This site asks a binder to satisfy very different chemistries along one surface. The target, a surface-adhesin protein E-like domain-containing protein from a Nitrospirota bacterium, offers a loop with a tryptophan beside an aspartate, a sheet that mixes aromatic rings with arginines, and another loop with backbone groups available for hydrogen bonding. A binder has to cover the greasy parts without stranding the polar ones.

Target sequence: MTRLFLMVLLLLSSGPAYAEWVLVDANNSGETVYVDPDTIRGKGDLVKMWALYDFKTIQAVWDTSFLSRESQREYDCREERTRRLELTYFSGNMGSGTVVYSDADEQKWESVQAGSVGDALWKVACDKK

The starting binder, a helical minibinder of 63 residues: SQEELDKLEPELKKEFTAMLAALYEAYDGTSDKETLAELEEATEEVKETAKETREALQEAKAQ

A model of the two together, with the target as the first chain:
């Protein structure tokens, strides 16, 4: 049991923490968009990928303030569609600080529109061979 | 009652936050400049309506 306990502690201490965010785009909503290439997971024509959207200025609604959001989306590389699987808002930039809002309800498929941020992300996910 | 107002507040907060989240995602899904301008206006309307609703709720709770 000592070795199992040490293995669990090592996993906890190493954490998943340090995603390496790679710049993809800057949009007109005041966000800079990044992806974590290590999160790209393909299964047939479907690809899942985590993206981070980072605001230049604090955003606020009600009494909630946030500077970044992370989302996992699924991409259909054959029919050029996407849907959001999970969303988390953070009080700090680049996914830092505390979680201030989250939604894990899966959304409906939507078409990818050429020239949009969603199109740029779809190309990253689906251009992965 | 205060219990009803305390129960309503987190629901309203969640609803307004979800509306803003949907607008940001719609923003990501389009490249049309007219649509982007409409989404920006809608975003500000959500924020302003949330502020007014919260203020009304706070006044009701103070009575």
């Amino acid at each position: 049991m000592t070795r199992l306990f040490l293995m669990v502690l090592l996993l906890l201490s190493s954490g998943p923490a340090y995603a390496e965010w790679v710049l993809v785009d800057a949009n007109n909503s005041g966000e800079t968009v990044y992806v974590d290439p290590d999160t790209i997971r393909g299964k047939g024509d479907l690809v899942k990928m985590w993206a981070l959207y980072d605001f230049k200025t604090i955003q606020a609604v009600w009494d909630t303030s946030f500077l970044s959001r992370e989302s996992q989306r699924e991409y259909d590389c054959r029919e050029e569609r996407t849907r959001r699987l999970e969303l988390t808002y953070f009080s700090g930039n680049m996914g830092s600080g505390t979680v201030v809002y989250s939604d894990a309800d899966e959304q409906k498929w939507e078409s990818v529109q050429a020239g949009s941020v969603g199109d740029a992300l779809w190309k990253v996910a689906c251009d992965k061979k | 009652s205060q219990e009803e107002l305390d129960k309503l507040e987190p629901e309203l907060k969640k609803e307004f936050t979800a509306m803003l989240a949907a607008l940001y995602e719609a923003y990501d899904g389009t490249s049309d400049k007219e649509t982007l301008a409409e989404l920006e206006e809608a975003t500000e309307e959500v924020k302003e309506t949330a502020k007014e609703t919260r203020e009304a709720l706070q006044e009701a709770k103070a009575q």

All structures and binding outcomes here are computer predictions, and none has been measured. Each design is compared with the parent sequence, meaning the best one so far, and substitutions always refer to the binder.

## Design 1: S31A, A50V, T53S

Binder Ser31 hydrogen bonds to target Gln113 and Ala114, while binder Ala50 and Thr53 rest against target Trp62. The combination is predicted to be strongly deleterious. Ala31 loses those hydrogen bonds, Ser53 only grazes the tryptophan, and Val50 extends to target Val61. Lost contacts and crowding are both plausible causes.

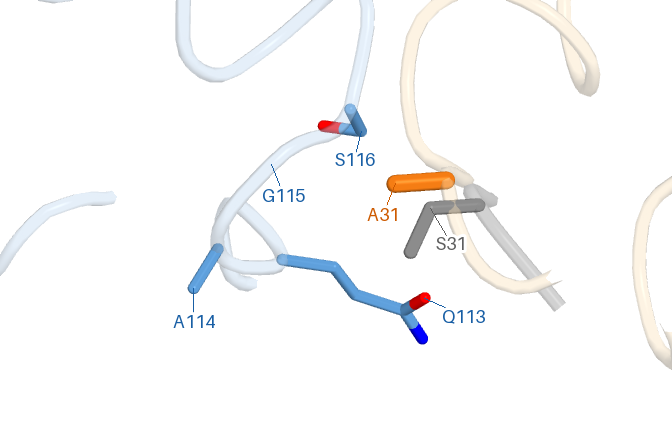
S31A, with the old side chain in gray, the new one in orange, and target Gln113 to Ser116 in blue. In every panel, a dashed line is a polar contact in that particular model; the text counts only contacts that most of the models share.

## Design 2: D28N, T53V, R54K

Binder Asp28 forms a salt bridge with target Arg69 but sits near the like charge of target Glu31. Binder Thr53 and Arg54 flank target Trp62. These changes are predicted to be neutral, and the parent sequence stays. Asn28 keeps hydrogen bonds to target Asn27 and Gly118, and the other new residues still touch the tryptophan. Removing the charge at 28 may trade an attraction for relief from a repulsion.

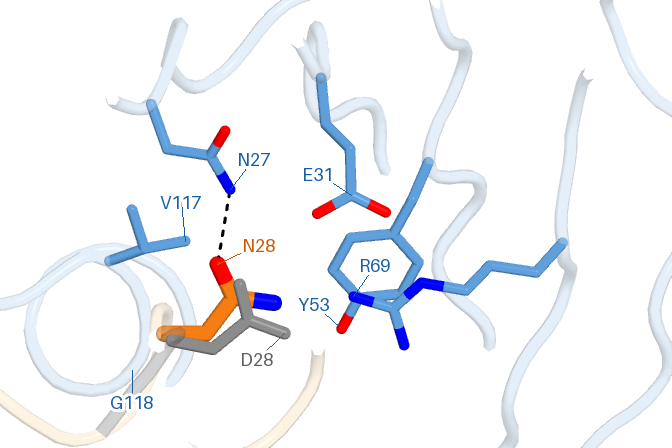
D28N among target Asn27, Glu31, Arg69 and Gly118.

## Design 3: S31T

Binder Ser31 hydrogen bonds to target Gln113 and the backbone of Ala114. Threonine is predicted to be harmless but no improvement, and is not kept. The Ala114 bond goes, the Gln113 bond survives, and Thr31 lies against target Gly115 and Ser116, which may compensate.

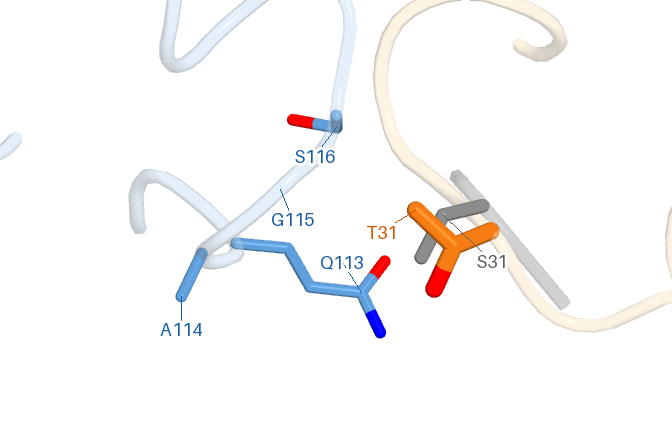
S31T beside target Gln113, Ala114, Gly115 and Ser116.

## Design 4: A18G, D32E, A50F

Binder Ala18 and Asp32 only brush target Tyr101 and Gln113, respectively, and binder Ala50 meets target Trp62. The result is a much poorer predicted binder. The pose shifts: Gly18 makes a backbone hydrogen bond to Tyr101, Glu32 finds no steady partner, and Phe50 touches the tryptophan while binder Leu12 loses it. Glycine may weaken the helix, or phenylalanine may take up too much room.

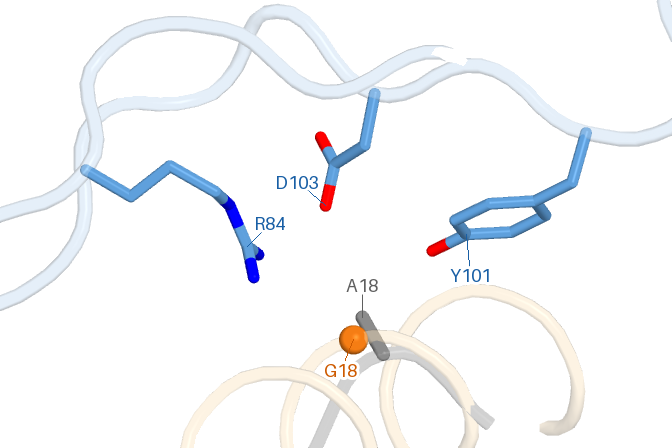
A18G near target Arg84, Tyr101 and Asp103, with the old binder laid onto the new pose.

## Design 5: K47E

Binder Lys47 donates a hydrogen bond to target Gln59. Reversing the charge is expected to leave affinity about the same, so lysine stays. Glu47 merely skims target Ala60, suggesting that the original bond is worth little.

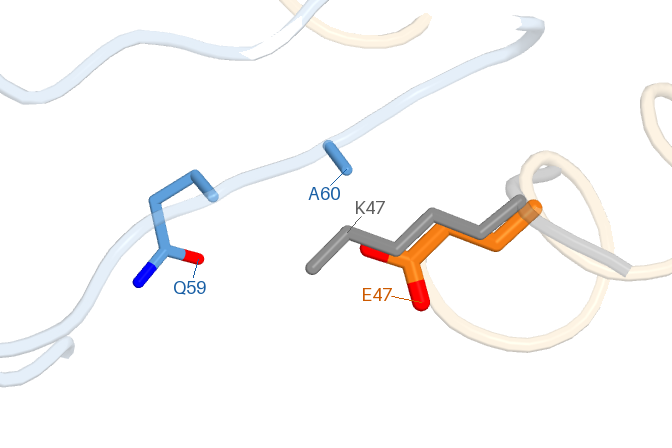
K47E with target Gln59 and Ala60.

## Design 6: E9W, T30H, A50F

Binder Glu9 and Ala50 border target Trp62, and binder Thr30 hydrogen bonds to target Gln113. Together the substitutions are expected to reduce affinity sharply. His30 loses that bond. Trp9 and Phe50 both reach the target tryptophan, but binder Phe16 loses it, and binder Thr17 and Leu20 leave target Val61. The added rings appear to displace existing packing.

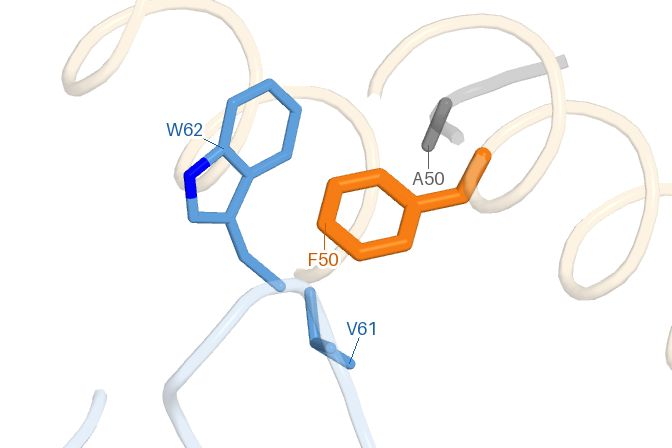
A50F next to target Val61 and Trp62.

## Design 7: K13Y, A50W, L57Q

All three original residues touch target Trp62, and Lys13 also pairs with target Asp63. This set is predicted to be very harmful. Tyr13 and Trp50 contact target Val61 and Trp62, but the salt bridge goes, Gln57 disengages, and binder Phe16, Thr17 and Leu20 lose the same contacts as in design 6. That repetition points toward bulk at position 50, though it is not isolated here.

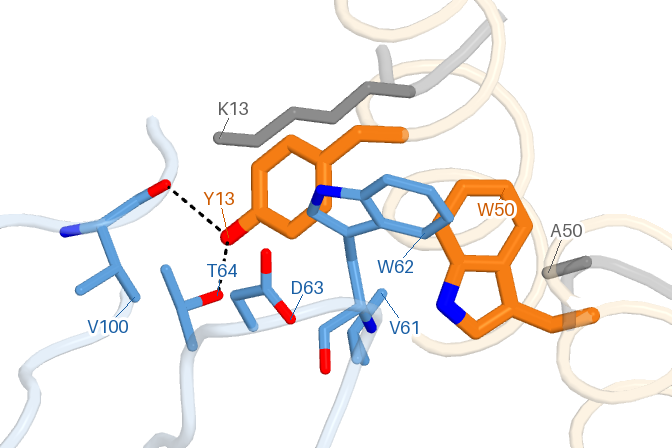
K13Y and A50W with target Val61 to Thr64 and Val100.

## Design 8: K13E

Binder Lys13 lies along target Trp62 and forms a salt bridge with target Asp63. Glutamate here is predicted to be beneficial, and this becomes the parent sequence. Despite the nearby like charge, Glu13 hydrogen bonds to the backbone of target Asp63 and Thr64 and to the Thr64 side chain. A carboxylate can accept hydrogen bonds from this loop, which lysine cannot, and that probably outweighs the lost ion pair.

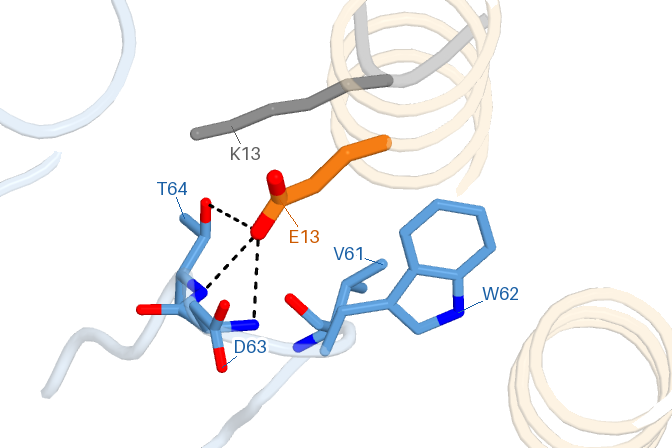
K13E beside target Val61, Trp62, Asp63 and Thr64.

## Design 9: A21M, E25W, D28V

Binder Ala21 sits against target Tyr89, while binder Glu25 and Asp28 pair with target Arg84 and Arg69, respectively. Predicted affinity falls steeply. The binder cannot be placed reliably, so its new contacts are unknown. One reasonable guess is that hydrophobic replacements leave the arginines without partners.

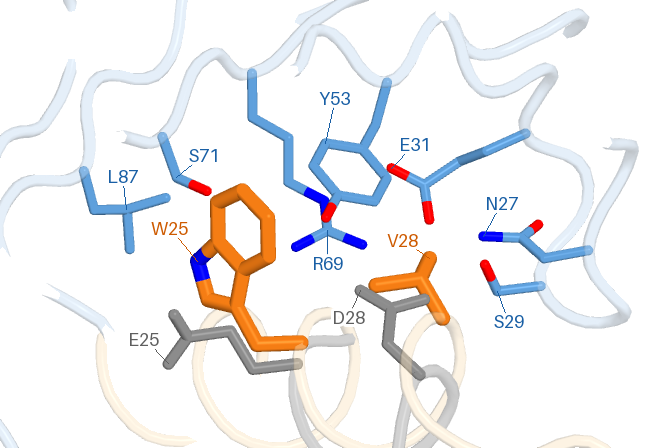
E25W and D28V laid onto the parent's pose, near target Asn27, Tyr53, Arg69 and Leu87.

## Design 10: D28E, K51I, R54I

Binder Asp28 pairs with target Arg69, binder Lys51 has no steady contact, and binder Arg54 touches target Trp62 and pairs with Asp63. This is a far poorer predicted binder. Glu28 keeps its salt bridge and hydrogen bonds to target Tyr53. Ile51 hardly reaches the tryptophan, Ile54 touches it but cannot pair with the aspartate, and binder Leu12 and Phe16 lose the ring. The damage may therefore lie around that loop.

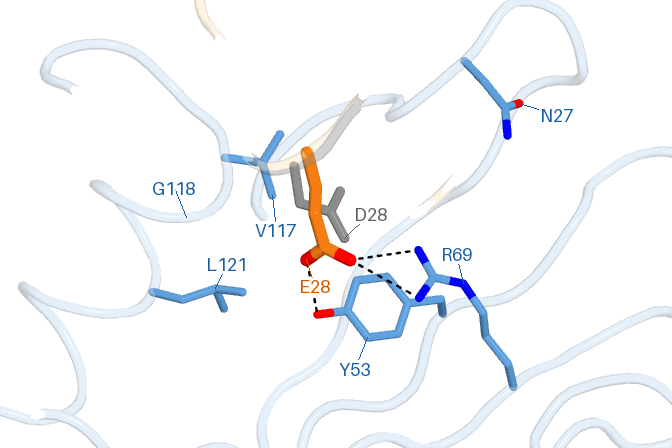
D28E among target Asn27, Tyr53, Arg69 and Val117.

## Design 11: E9Q, T17I, D28Q

Binder Glu9 touches target Trp62, binder Thr17 touches target Tyr101, and binder Asp28 lies near target Arg69 and Glu31. The trio is expected to enhance affinity, and all three enter the parent sequence. Gln9 stays on the tryptophan, and Ile17 spans target Val61, Thr64 and Tyr101. Gln28 hydrogen bonds to target Tyr53 and, through its backbone, to Ser116 and Gly118, while binder Glu25 takes over Arg69. Better hydrophobic coverage and less repulsion could both contribute, but the credit cannot be divided.

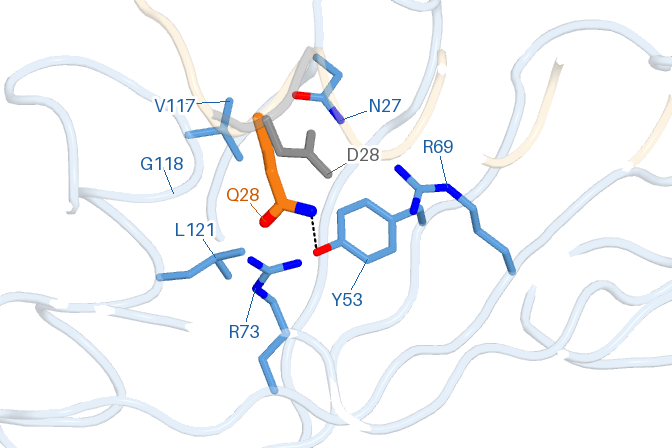
D28Q with target Tyr53, Arg69, Arg73, Val117 and Gly118.

## Design 12: A21E

Binder Ala21 nestles against target Tyr89 and Tyr101. Glutamate is predicted to be strongly deleterious. It gains salt bridges to target Arg69 and Arg84 and a hydrogen bond to Tyr89, yet binder Lys14 and Ala18 lose Tyr101, and binder Ile17 loses target Val61. The larger, charged side chain likely costs more in packing and desolvation than its bonds repay.

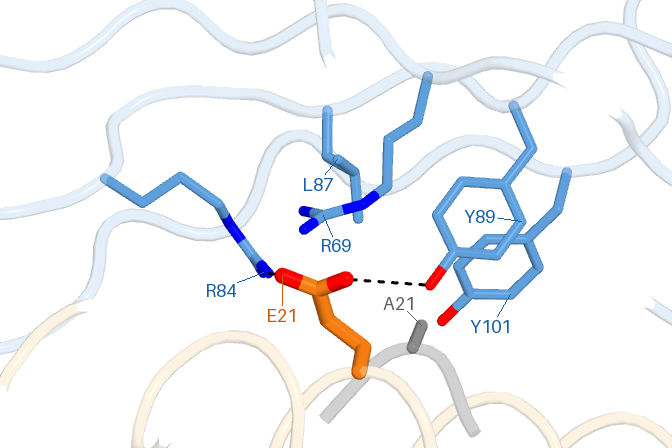
A21E among target Arg69, Arg84, Leu87, Tyr89 and Tyr101.

## Design 13: K14A, A21E, G29Q

Binder Lys14 and Ala21 both contact target Tyr101, and binder Gly29 lies at the fringe of target Gln113 and Ser116. A large loss of affinity is expected. Glu21 pairs with the same arginines, Ala14 has no lasting contact, and Gln29 makes only glancing ones. A21E could account for the loss by itself.

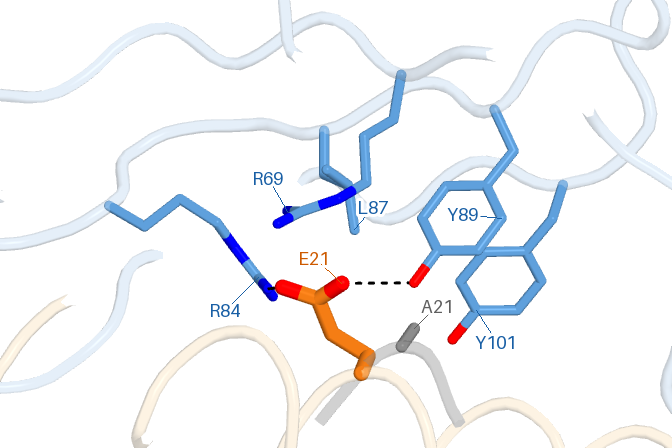
A21E facing target Arg69, Arg84 and Tyr89.

## Design 14: A21E, T53V, R54K

Binder Ala21 meets target Tyr89 and Tyr101, while binder Thr53 and Arg54 line target Trp62. The design is a poorer predicted binder, though less drastically so than with A21E alone. Val53 and Lys54 preserve their predecessors' contacts, and Glu21 again gains salt bridges as nearby packing is lost. The contacts do not explain the milder penalty.

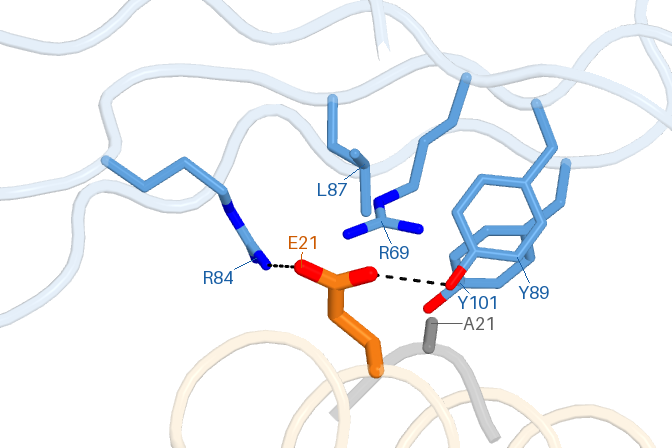
A21E with target Arg69, Arg84, Leu87 and Tyr101.

## Design 15: L20F, A21E, R54K

Binder Leu20 is only loosely in touch with target Val61 and Phe66, binder Ala21 rests on the target tyrosines, and binder Arg54 pairs with target Asp63. The substitutions are predicted to be very harmful. Phe20 reaches target Phe55, Val61 and Phe66, and Lys54 keeps the salt bridge. However, Glu21 again engages the arginines while binder Lys14 and Ala18 leave target Tyr101, a loss the extra aromatic contact apparently cannot offset.

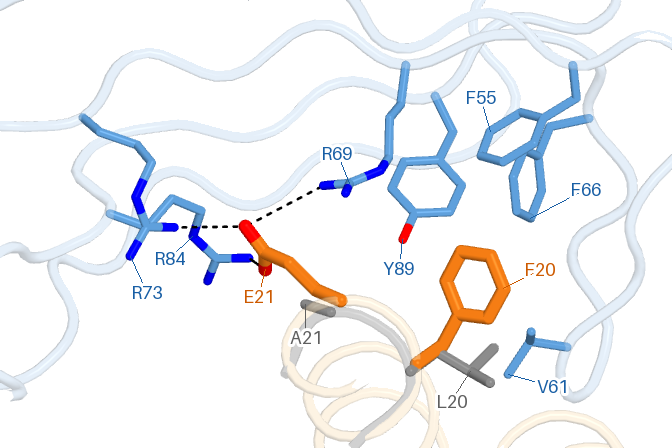
A21E and L20F near target Phe55, Phe66, Arg69 and Arg84, with the old binder laid onto the new pose.

## Design 16: R54K

Binder Arg54 lies against target Trp62 and pairs with target Asp63. Lysine is predicted to be neutral and is not adopted. It keeps the ring contact without the salt bridge, so that ion pair seems dispensable.

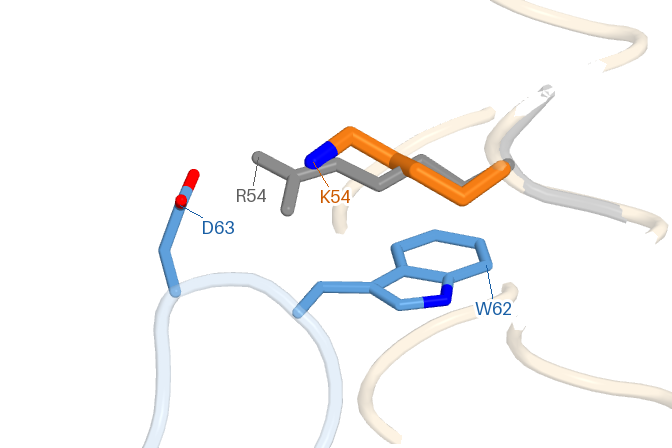
R54K beside target Trp62 and Asp63.

## Design 17: Q28N

Binder Gln28 hydrogen bonds to target Tyr53 and contacts target Arg73 and Val117. Shortening it is expected to reduce affinity. Asn28 bonds to target Asn27 instead, losing Tyr53 and Arg73, and binder Glu25 loses target Arg69. Since the amide is unchanged, glutamine's reach probably matters, which fits asparagine bringing no predicted gain in design 2.

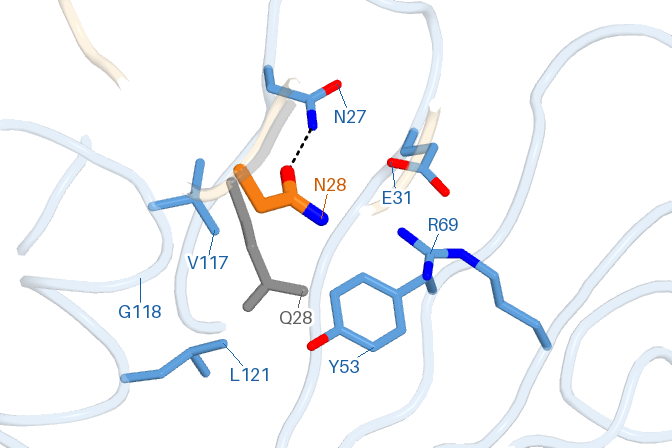
Q28N among target Asn27, Tyr53, Arg69 and Val117.

## Design 18: E13K

Binder Glu13 hydrogen bonds to the target loop at Asp63 and Thr64. Restoring lysine is predicted to be deleterious. The salt bridge to Asp63 returns, but the hydrogen bonds disappear. This mirrors design 8 and supports the inference that the loop prefers an acceptor.

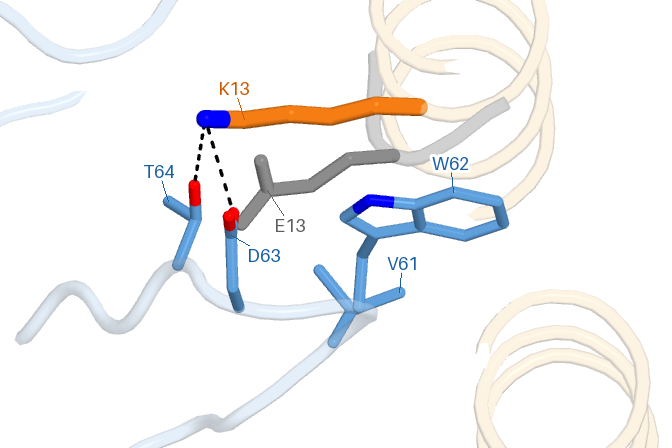
E13K with target Val61, Trp62, Asp63 and Thr64.

## What the predictions favor

The best predicted binder is design 11, which differs from the start by E9Q, K13E, T17I and D28Q: SQEELDKLQPELEKEFIAMLAALYEAYQGTSDKETLAELEEATEEVKETAKETREALQEAKAQ

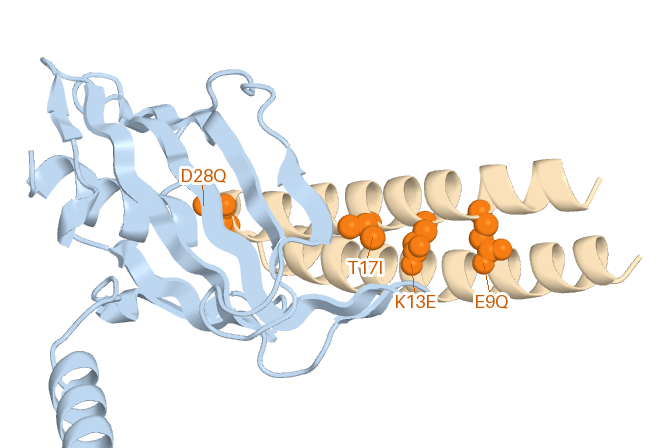
The final complex, with the target in pale blue, the binder in pale orange, and side chains that differ from the start as orange spheres.

The predictions favor a binder that surrounds target Trp62, here using Gln9, Leu12, Phe16, Thr53, Arg54 and Leu57, with a small residue at 50. Glutamate at binder position 13, bonding to the adjoining target loop, has the clearest support, since it is tested alone in both directions.

Across the sheet, they favor a compact alanine at binder position 21, with binder Tyr24 against the target's aromatics and binder Glu25 serving its arginines. Glutamine at binder position 28 has the length to reach target Tyr53. Isoleucine suits binder position 17, although its evidence comes only from a combination. Serine or threonine serves at binder position 31, and K47E and R54K are each tolerated.

The things to avoid are glutamate at binder position 21 and, judging from combined substitutions, larger side chains at 50 or hydrophobic replacements across 21, 25 and 28. On this target, an added salt bridge is predicted to be a poor trade when it costs close packing or hydrogen bonds to the loop backbone.